Substitutions in an antibody Fv directed at a putative phage DNA-packaging protein

The target is a putative phage DNA-packaging protein from Staphylococcaceae: MTPDDVRAINEWSKAQYDDARLNVLIEKYIGVAEAYCNHEFSEPYPEGVQLFVAKSIKQFEIEFLSGRSMGSVSYTFKDDVGLTQYLKRYRKMVW

The starting Fv, numbered sequentially along each chain, is: VH: QVQLQQSGAELMKPGASVKISCKATGYTFTDYFMAWVKQRPGHGLEWIGEINPYTGVTNYNEKFKGKATFTADTSSNTAYMQLSSLTSEDSAVYYCARLEPLLRLLDYWGQGTTLTVSS VL: DIQMTQTTSSLSASLGDRVTISCRASQDIGNELNWYQQKPDGTVKLLIYYTKHLESGVPSRFSGSGSGTDYSLTISNLEQEDIATYFCQQSFSLTLTFGGGTKLEIK

Backbone model:
């Protein structure tokens, strides 16, 4: 998954955001997806995983840029808009 | 070449107000936040807060609410911080720094502005 | 607020040494830990972000590691220009906080 994939899914221009920064955000949200699904993914990532990653990056931007203040509240991933719905079919039960 | 040029050193009396400027060049000013950081010997670095130059929305560290006020002028690509009701505790070096909004990285810093508050 | 602790405030080492600077967070910060270098003239640069990613133009002798609450910056093959104070900083919460800094001097 590349920065341009994130841009395409989020309808961002080619010049939006630094590729190096987006690659780290992809790494972050792949980690969240793997934790939720209880297994590792490898490329090519399933479409639902890619949608989850791109939309999670966009949701964080929207909340931050809209000026929503959370005070000292942590910016850990929260599924406020049901984004984990894109992951459910890949989820494994773990003992 | 991203550059943040801050206004010069200030010598102020207690009770006064001061306004520090930070002129940005080399990038699209409205694509990044501008943050402000205080450095005092023995107190390390303290994040004061940031402004989104595109929306004008500010976010302040609770410690600095009522002390600091941020503005941005998109026509001159300049961010400002005003410090009010100055005391000796406000004597410090103040930096502006560009804040990358997605990872919240202070990726480019101004040269610093020294503020001295004495009677 | 999340407290960031750099227990070592000052450190001396010889040219060519390997130096490790530690940083501890008061809670799990999910690898959202950055490192900054402040030169003696006051110039500040981002060195490493998201625990281990080198900022563009940073020499490869710099590396970062850690997870959870414990993080470190390693400088291999210490050079004269590495005389600086090194700060860790967390981006996990909206309120950004820094460690107290570790001043590195070369003997």
């Amino acid at each position: 998954m590349t920065p341009d994939d994130v841009r395409a899914i989020n309808e961002w221009s080619k010049a939006q955001y630094d590729d190096a920064r987006l690659n780290v955000l992809i790494e972050k949200y792949i980690g969240v997806a793997e934790a939720y699904c209880n297994h590792e993914f490898s490329e090519p990532y399933p479409e639902g995983v890619q949608l989850f990653v791109a939309k999670s990056i966009k949701q964080f931007e929207i909340e931050f840029l809209s000026g929503r203040s959370m005070g000292s509240v942590s910016y850990t991933f929260k599924d406020d808009v049901g984004l984990t719905q894109y992951l459910k079919r890949y989820r494994k039960m773990v003992w | 070449q991203v550059q943040l040029q801050q206004s010069g050193a200030e010598l102020m009396k207690p009770g006064a107000s001061v306004k520090i400027s930070c002129k940005a060049t080399g990038y699209t000013f409205t694509d990044y936040f501008m943050a402000w950081v205080k450095q005092r010997p023995g107190h390390g670095l303290e994040w004061i807060g940031e402004i989104n130059p595109y929306t004008g929305v500010t976010n302040y560290n609770e410690k600095f609410k009522g002390k600091a006020t941020f503005t941005a002028d998109t026509s001159s690509n300049t961010a400002y911080m005003q410090l009010s009701s100055l005391t000796s505790e406000d004597s410090a070096v103040y930096y502006c720094a560009r804040l990358e909004p997605l990872l919240r990285l202070l990726d480019y810093w101004g040269q610093g502005t020294t503020l001295t508050v004495s009677s | 607020d999340i407290q960031m602790t750099q227990t070592t405030s000052s450190l001396s080492a010889s040219l060519g040494d390997r130096v490790t600077i530690s940083c501890r967070a008061s809670q799990d910060i999910g690898n959202e830990l950055n490192w900054y270098q402040q030169k003696p003239d006051g110039t500040v640069k981002l060195l490493i972000y998201y625990t281990k990613h080198l900022e563009s133009g940073v020499p490869s002798r710099f590396s970062g590691s850690g997870s959870g609450t414990d993080y470190s910056l390693t400088i291999s093959n210490l050079e004269q220009e590495d005389i600086a104070t090194y700060f860790c900083q967390q981006s996990f919460s909206l309120t950004l906080t820094f460690g107290g800094g570790t001043k590195l001097e070369i003997k």

All structures and binding effects described here are computed, and none has been measured.

With light-chain Leu94 changed to Tyr in the first step, the binder is predicted to roughly match the starting design, which remains the reference, the best design so far. The leucine lies against target Gly71 and Tyr75, whereas the tyrosine rests on target Met70. One nonpolar contact seems to be traded for another of similar value.

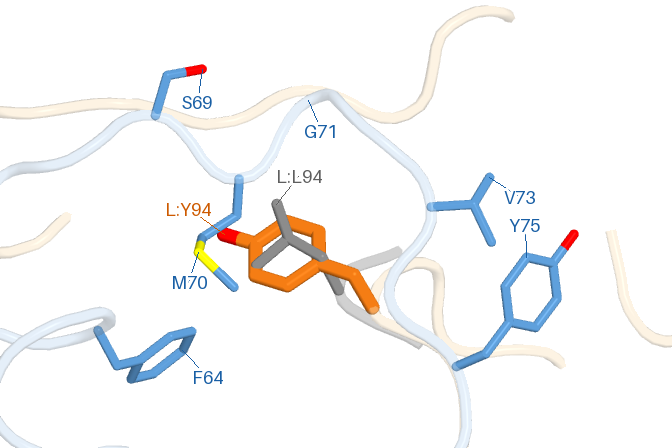
Light-chain Leu94 to Tyr, with the old side chain in gray, the new one in orange, and target residues including Met70, Gly71 and Tyr75 in blue. Throughout, dashed lines are the polar contacts of just the one model drawn; the description keeps to bonds found in a majority of the models.

Predicted binding after the substitution of light-chain Glu32 to Asp is stronger, and this design becomes the reference. Both acids form a salt bridge with target Lys28, while elsewhere heavy-chain Pro101 loses its contact with target Phe64. The shorter side chain may hold the charge pair with less freedom of movement, but the contacts do not themselves explain the gain.

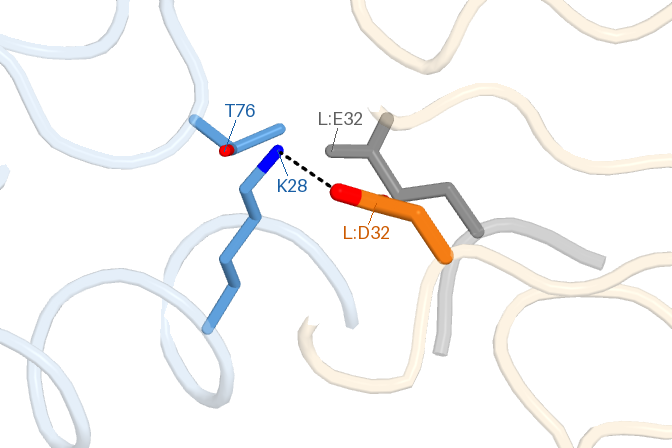
Light-chain Glu32 to Asp, with target Lys28 and Thr76.

As a result of changing light-chain Ser91 to Gly, much predicted affinity is lost, and the serine stays. Neither residue contacts the target steadily. Elsewhere, light-chain Phe92 gains contact with target Tyr75, but hydrogen bonds disappear between heavy-chain Asn52 and the target Phe64 backbone, and between light-chain Tyr49 and target Arg21. Glycine may loosen a loop that supports the binding surface.

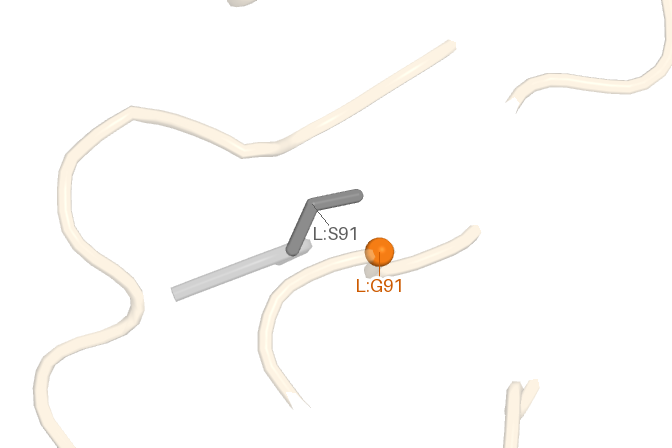
Light-chain Ser91 to Gly, with no target residue near enough to be drawn.

The next step combines heavy-chain Leu99 to His, heavy-chain Pro101 to Tyr and light-chain Gly30 to Arg, and modelled binding is better than that of the reference. All three are carried forward. Where the proline only grazes target Phe60, the tyrosine donates or accepts a hydrogen bond at target Tyr17 and lies against Phe64 and Leu65. His99 reaches target Phe64 and Arg30 brushes target Val32 and Ala35, both from positions that had no steady contact. Heavy-chain Asn52 loses its hydrogen bond to target Phe64, and light-chain Leu94 its packing there. A ring with a hydroxyl plausibly suits this aromatic patch, although the step isolates no single substitution.

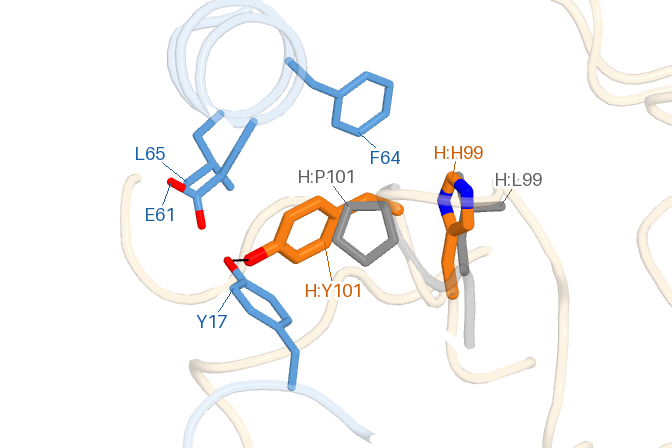
Heavy-chain Pro101 to Tyr and Leu99 to His, with target Tyr17, Glu61, Phe64 and Leu65.

With heavy-chain Tyr101 changed to Arg, the binder is predicted to underperform the reference, which is retained. The arginine still meets target Phe64 and Leu65 and adds a salt bridge to Glu61, but lacks the hydrogen bond to Tyr17. Heavy-chain His99 also leaves target Phe64. The new charge pair apparently does not repay the loss of the phenol ring.

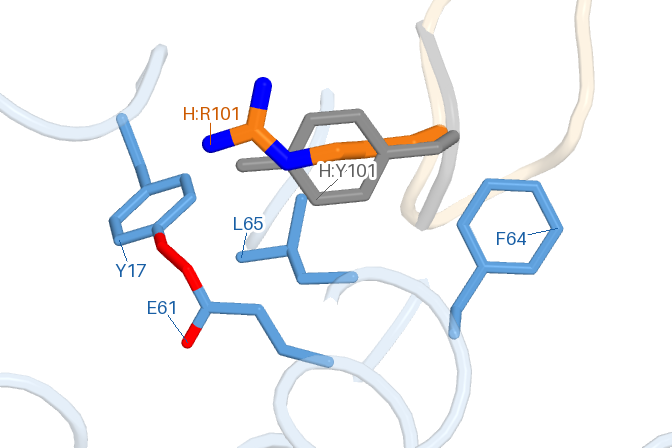
Heavy-chain Tyr101 to Arg, with target Tyr17, Glu61, Phe64 and Leu65.

Computed binding after changing light-chain Tyr49 to Arg is weaker, so the substitution is dropped. This framework tyrosine hydrogen-bonds to target Arg21 and covers both it and Val24, which the arginine hardly reaches. Target Arg21 also parts from heavy-chain Leu105 and Asp107 and light-chain Glu55, pairing with heavy-chain Glu100 instead. A second positive charge probably displaces it from its usual partners.

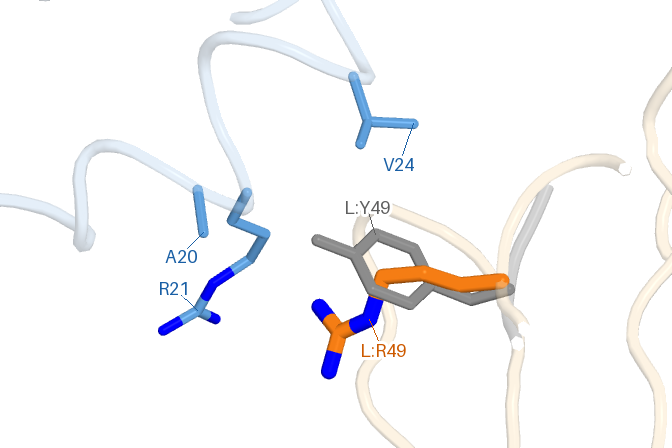
Light-chain Tyr49 to Arg, with target Ala20, Arg21 and Val24.

When heavy-chain Leu103 to Ile is combined with light-chain Asp32 to Glu and Tyr49 to Thr, predicted affinity falls sharply, and none is kept. The isoleucine preserves contact with target Arg21, Val24 and Leu25, and the glutamate still pairs with target Lys28. The small threonine, however, gives up the tyrosine's hydrogen bond and most of its packing, and heavy-chain His99 leaves target Phe64. The missing ring and the reversal of the favorable Asp32 substitution may both contribute.

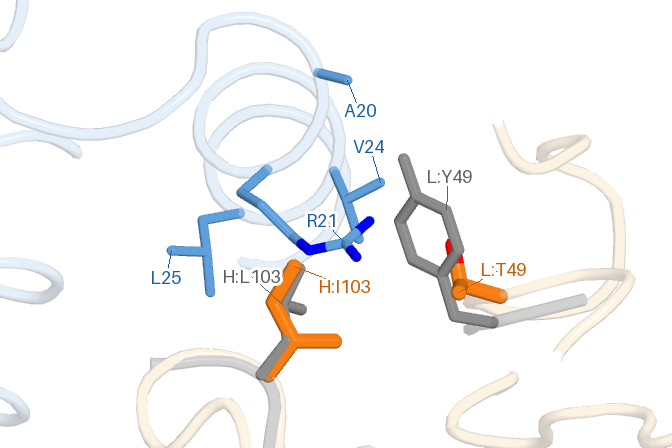
Heavy-chain Leu103 to Ile and light-chain Tyr49 to Thr, with target Ala20, Arg21, Val24 and Leu25.

After the substitution of heavy-chain Asp107 to Phe, expected binding is far worse than that of the reference, which stands. The aspartate forms a salt bridge with target Arg21, whereas the phenylalanine makes only glancing contact. No other contact changes, which suggests a high cost for replacing this charge partner with a bulky nonpolar group when nothing compensates.

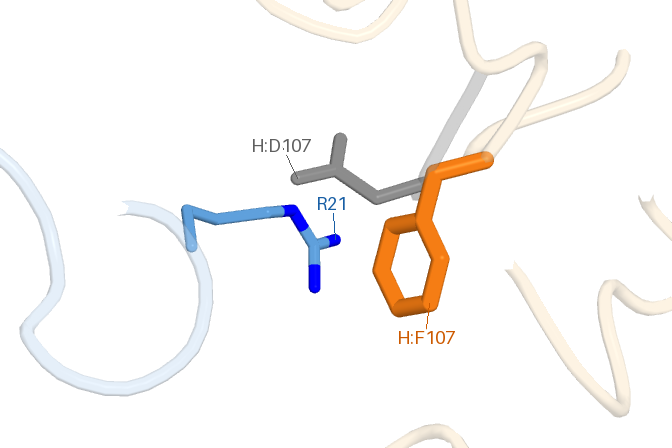
Heavy-chain Asp107 to Phe, with target Arg21.

With heavy-chain Tyr101 to Lys, heavy-chain Leu105 to Phe and light-chain Lys52 to Arg in place, the binder is predicted to fall far short of the reference, and the set is discarded. Phe105 keeps the contact with target Arg21, and Arg52 the salt bridge with target Glu27, but Lys101 holds only target Phe64, giving up Tyr17 and Leu65. Heavy-chain His99, Leu103 and Arg104 lose contact with target Phe64, Arg21 and Phe60, respectively. Removal of the tyrosine is a likely cause, though it is not tested alone here.

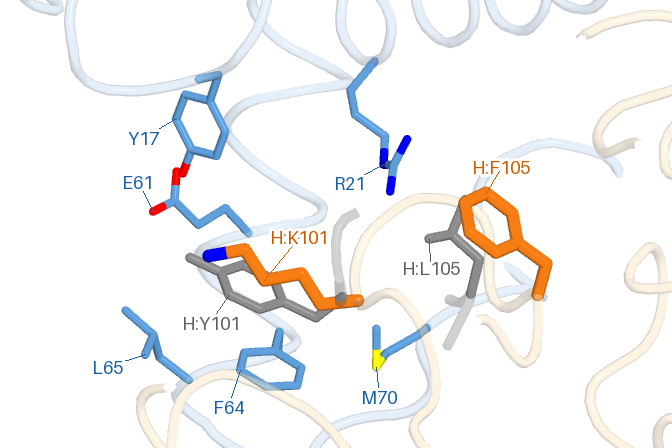
Heavy-chain Tyr101 to Lys and Leu105 to Phe, with target residues including Tyr17, Arg21, Phe64 and Leu65.

Modelled binding after heavy-chain Tyr54 to Phe, heavy-chain His99 to Leu and light-chain Leu94 to Tyr is stronger, making this design the reference. Phe54 settles on target Leu65, where the tyrosine had no steady contact, and Tyr94 lies on target Tyr75, where the leucine met Met70 and Gly71. Leu99 gives up the histidine's contact with target Phe64, but heavy-chain Asn52 now rests against that residue and regains its hydrogen bond to the backbone. Heavy-chain Tyr101 shifts from target Leu65 to Phe60, while heavy-chain Leu102 and Leu103 release target Glu61 and Arg21, respectively. Better nonpolar matching may underlie the gain. Since Tyr94 alone was about neutral earlier, the benefit probably depends on the other substitutions or the altered background.

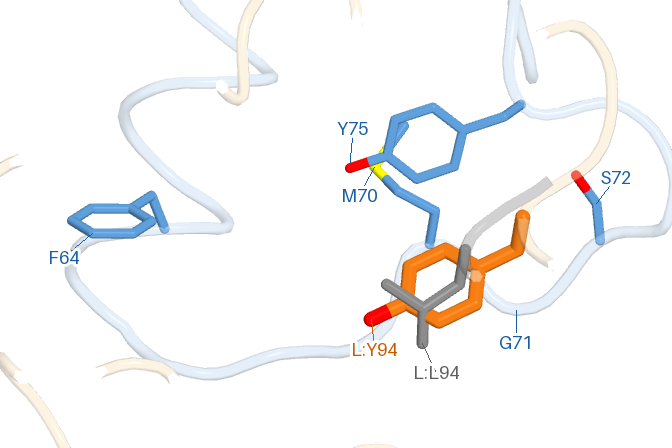
Light-chain Leu94 to Tyr, with target residues including Met70, Gly71 and Tyr75.

As a result of heavy-chain Phe54 to Tyr, heavy-chain Tyr101 to Phe and light-chain Tyr94 to Leu, a great deal of computed affinity is lost, and the reference is unchanged. Tyr54 lets go of target Leu65, while Leu94 touches target Met70 and Tyr75. Lacking a hydroxyl, Phe101 keeps target Glu61 and Phe64 but loses Tyr17 and Phe60. Light-chain Asp32 also loses a hydrogen bond to target Thr76. The hydroxyl may anchor the ring, but the two reversions confound its effect.

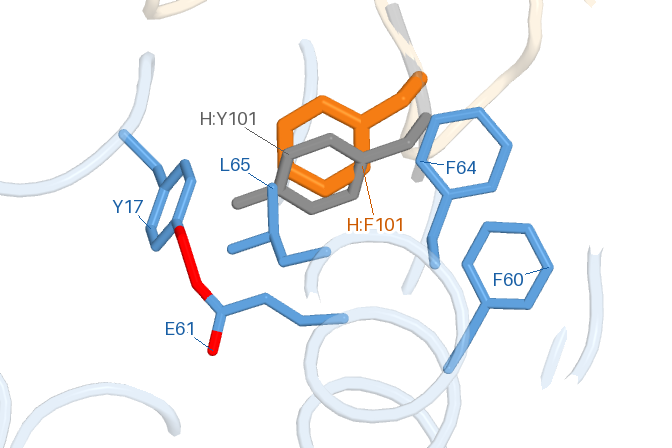
Heavy-chain Tyr101 to Phe, with target Tyr17, Phe60, Glu61, Phe64 and Leu65.

After the single substitution of heavy-chain Tyr101 to His, predicted binding is worse than that of the reference, so the tyrosine stays. The histidine retains only target Phe64. Heavy-chain Arg104 also leaves target Tyr75, and light-chain Asp32 and Phe92 lose their contacts with target Thr76. Although it can form hydrogen bonds, the smaller ring seems unable to span the patch as far as target Tyr17.

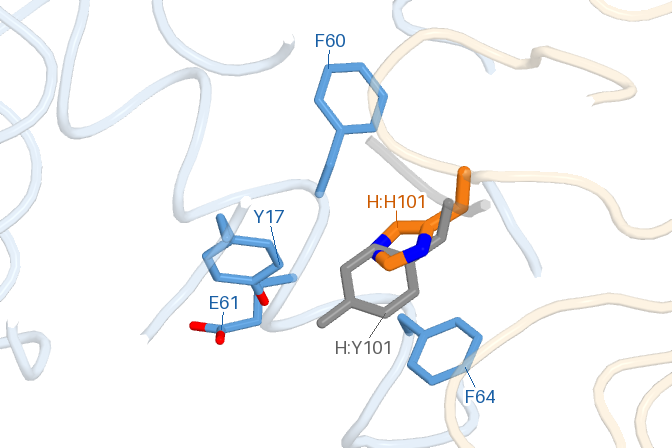
Heavy-chain Tyr101 to His, with target Tyr17, Phe60, Glu61 and Phe64.

With heavy-chain Tyr101 to Arg, Leu102 to Glu and Asp107 to Thr in place, the binder is expected to roughly match the reference and does not replace it. This time Arg101 preserves the hydrogen bond to target Tyr17 while pairing with Glu61 and touching Phe64. Glu102 keeps target Leu25 and exchanges Tyr17 and Ile57 for Phe60. Thr107 loses the salt bridge to target Arg21, but heavy-chain Glu100 supplies one. Heavy-chain Phe54 gains target Phe64, while light-chain Lys52 and Phe92 lose target Glu27 and Thr76, respectively. The preserved hydrogen bond and the replacement acid may explain why changes at positions 101 and 107 are tolerated here.

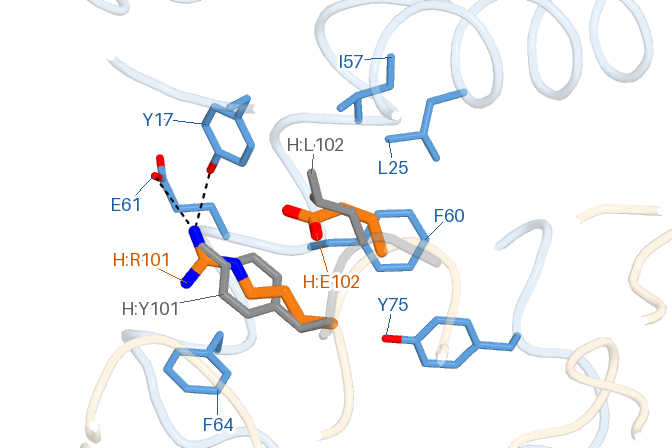
Heavy-chain Tyr101 to Arg and Leu102 to Glu, with target residues including Tyr17, Leu25, Phe60 and Glu61.

Computed binding after changing heavy-chain Arg104 to Trp is about the same, and the arginine is retained. The arginine lies along target Tyr75, whereas the tryptophan meets target Met70. Heavy-chain Phe54 and Leu103 gain target Phe64 and Arg21, respectively, and light-chain Phe92 loses target Thr76. The large ring appears to redistribute packing without net benefit.

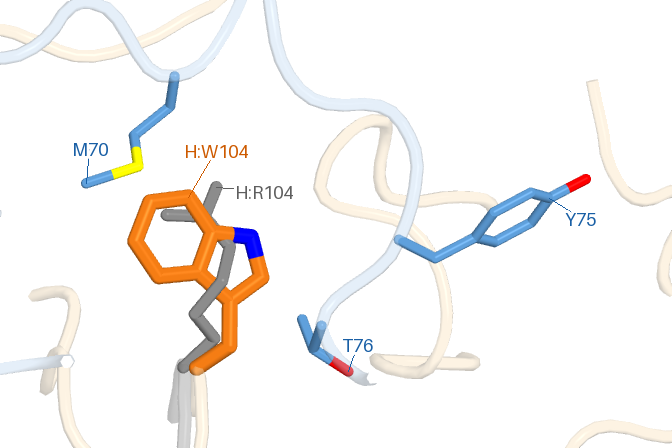
Heavy-chain Arg104 to Trp, with target Met70, Tyr75 and Thr76.

As a result of heavy-chain Tyr101 to Ile together with light-chain Lys52 to Tyr and Ser93 to Ile, predicted affinity drops steeply, and none is adopted. Ile101 touches target Tyr17, Phe64 and Leu65, but its side chain cannot form a hydrogen bond. Tyr52 forfeits the salt bridge to target Glu27. Ile93 meets target Ser72, where the serine only skimmed Val73 and Tyr75. Heavy-chain residues 102 to 104 gain packing, yet heavy-chain Asn52 and Phe54 detach from target Phe64 and Leu65. The added packing seemingly fails to offset the lost polar interactions.

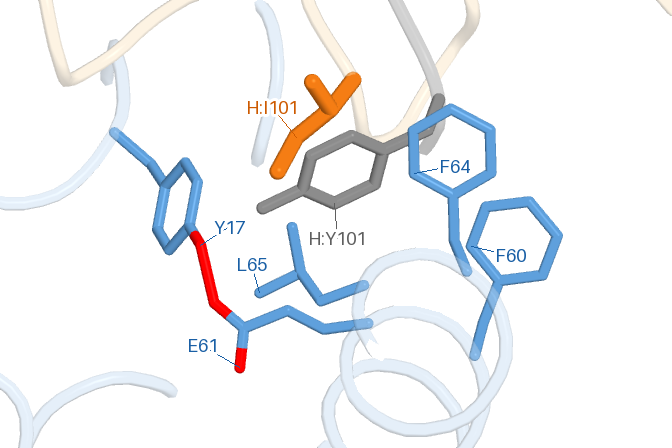
Heavy-chain Tyr101 to Ile, with target Tyr17, Phe60, Glu61, Phe64 and Leu65.

The best design overall comes from the tenth step and carries heavy-chain Tyr54 to Phe and Pro101 to Tyr, with light-chain Gly30 to Arg, Glu32 to Asp and Leu94 to Tyr. It is predicted to bind far better than the starting Fv, through a confidently modelled interface. Its sequence is: VH: QVQLQQSGAELMKPGASVKISCKATGYTFTDYFMAWVKQRPGHGLEWIGEINPFTGVTNYNEKFKGKATFTADTSSNTAYMQLSSLTSEDSAVYYCARLEYLLRLLDYWGQGTTLTVSS VL: DIQMTQTTSSLSASLGDRVTISCRASQDIRNDLNWYQQKPDGTVKLLIYYTKHLESGVPSRFSGSGSGTDYSLTISNLEQEDIATYFCQQSFSYTLTFGGGTKLEIK

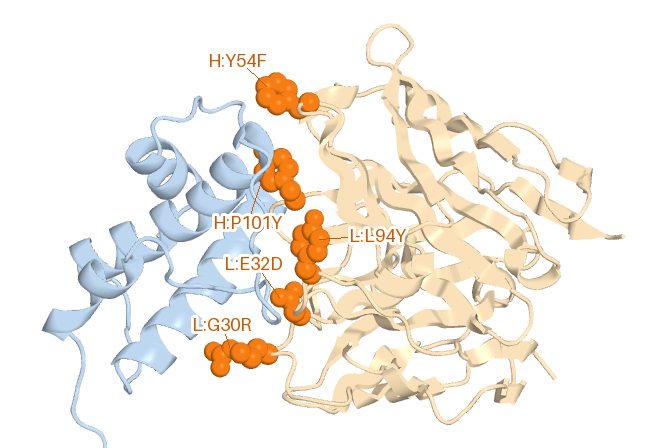
The whole final complex, with the target in pale blue, the binder in pale orange, and side chains that differ from the start as orange spheres.

The predictions favor a binder that covers the target patch of Tyr17, Phe60, Glu61 and Phe64 while hydrogen-bonding to Tyr17. Tyrosine at heavy-chain position 101 does both. Histidine or arginine alone does worse there, and arginine keeps pace only in a combination where it makes the same bond. Nearby, the favored design sets heavy-chain Phe33, Asn52 and Phe54 against target Phe64 and Leu65, and heavy-chain Leu102 and Leu103 against target Leu25.

The predictions also favor partners for the target's charges: light-chain Tyr49 and acids at light-chain 55 and heavy-chain 107 for target Arg21, the shorter acid at light-chain 32 for target Lys28, and, less certainly, a base at light-chain 52 for target Glu27. Light-chain 94 and heavy-chain 104 tolerate the aromatic replacements tried. The changes to avoid are glycine at light-chain 91, loss of the tyrosine at light-chain 49, loss of the hydrogen bond from heavy-chain 101, and removal of heavy-chain Asp107 with no other acid taking its place at target Arg21.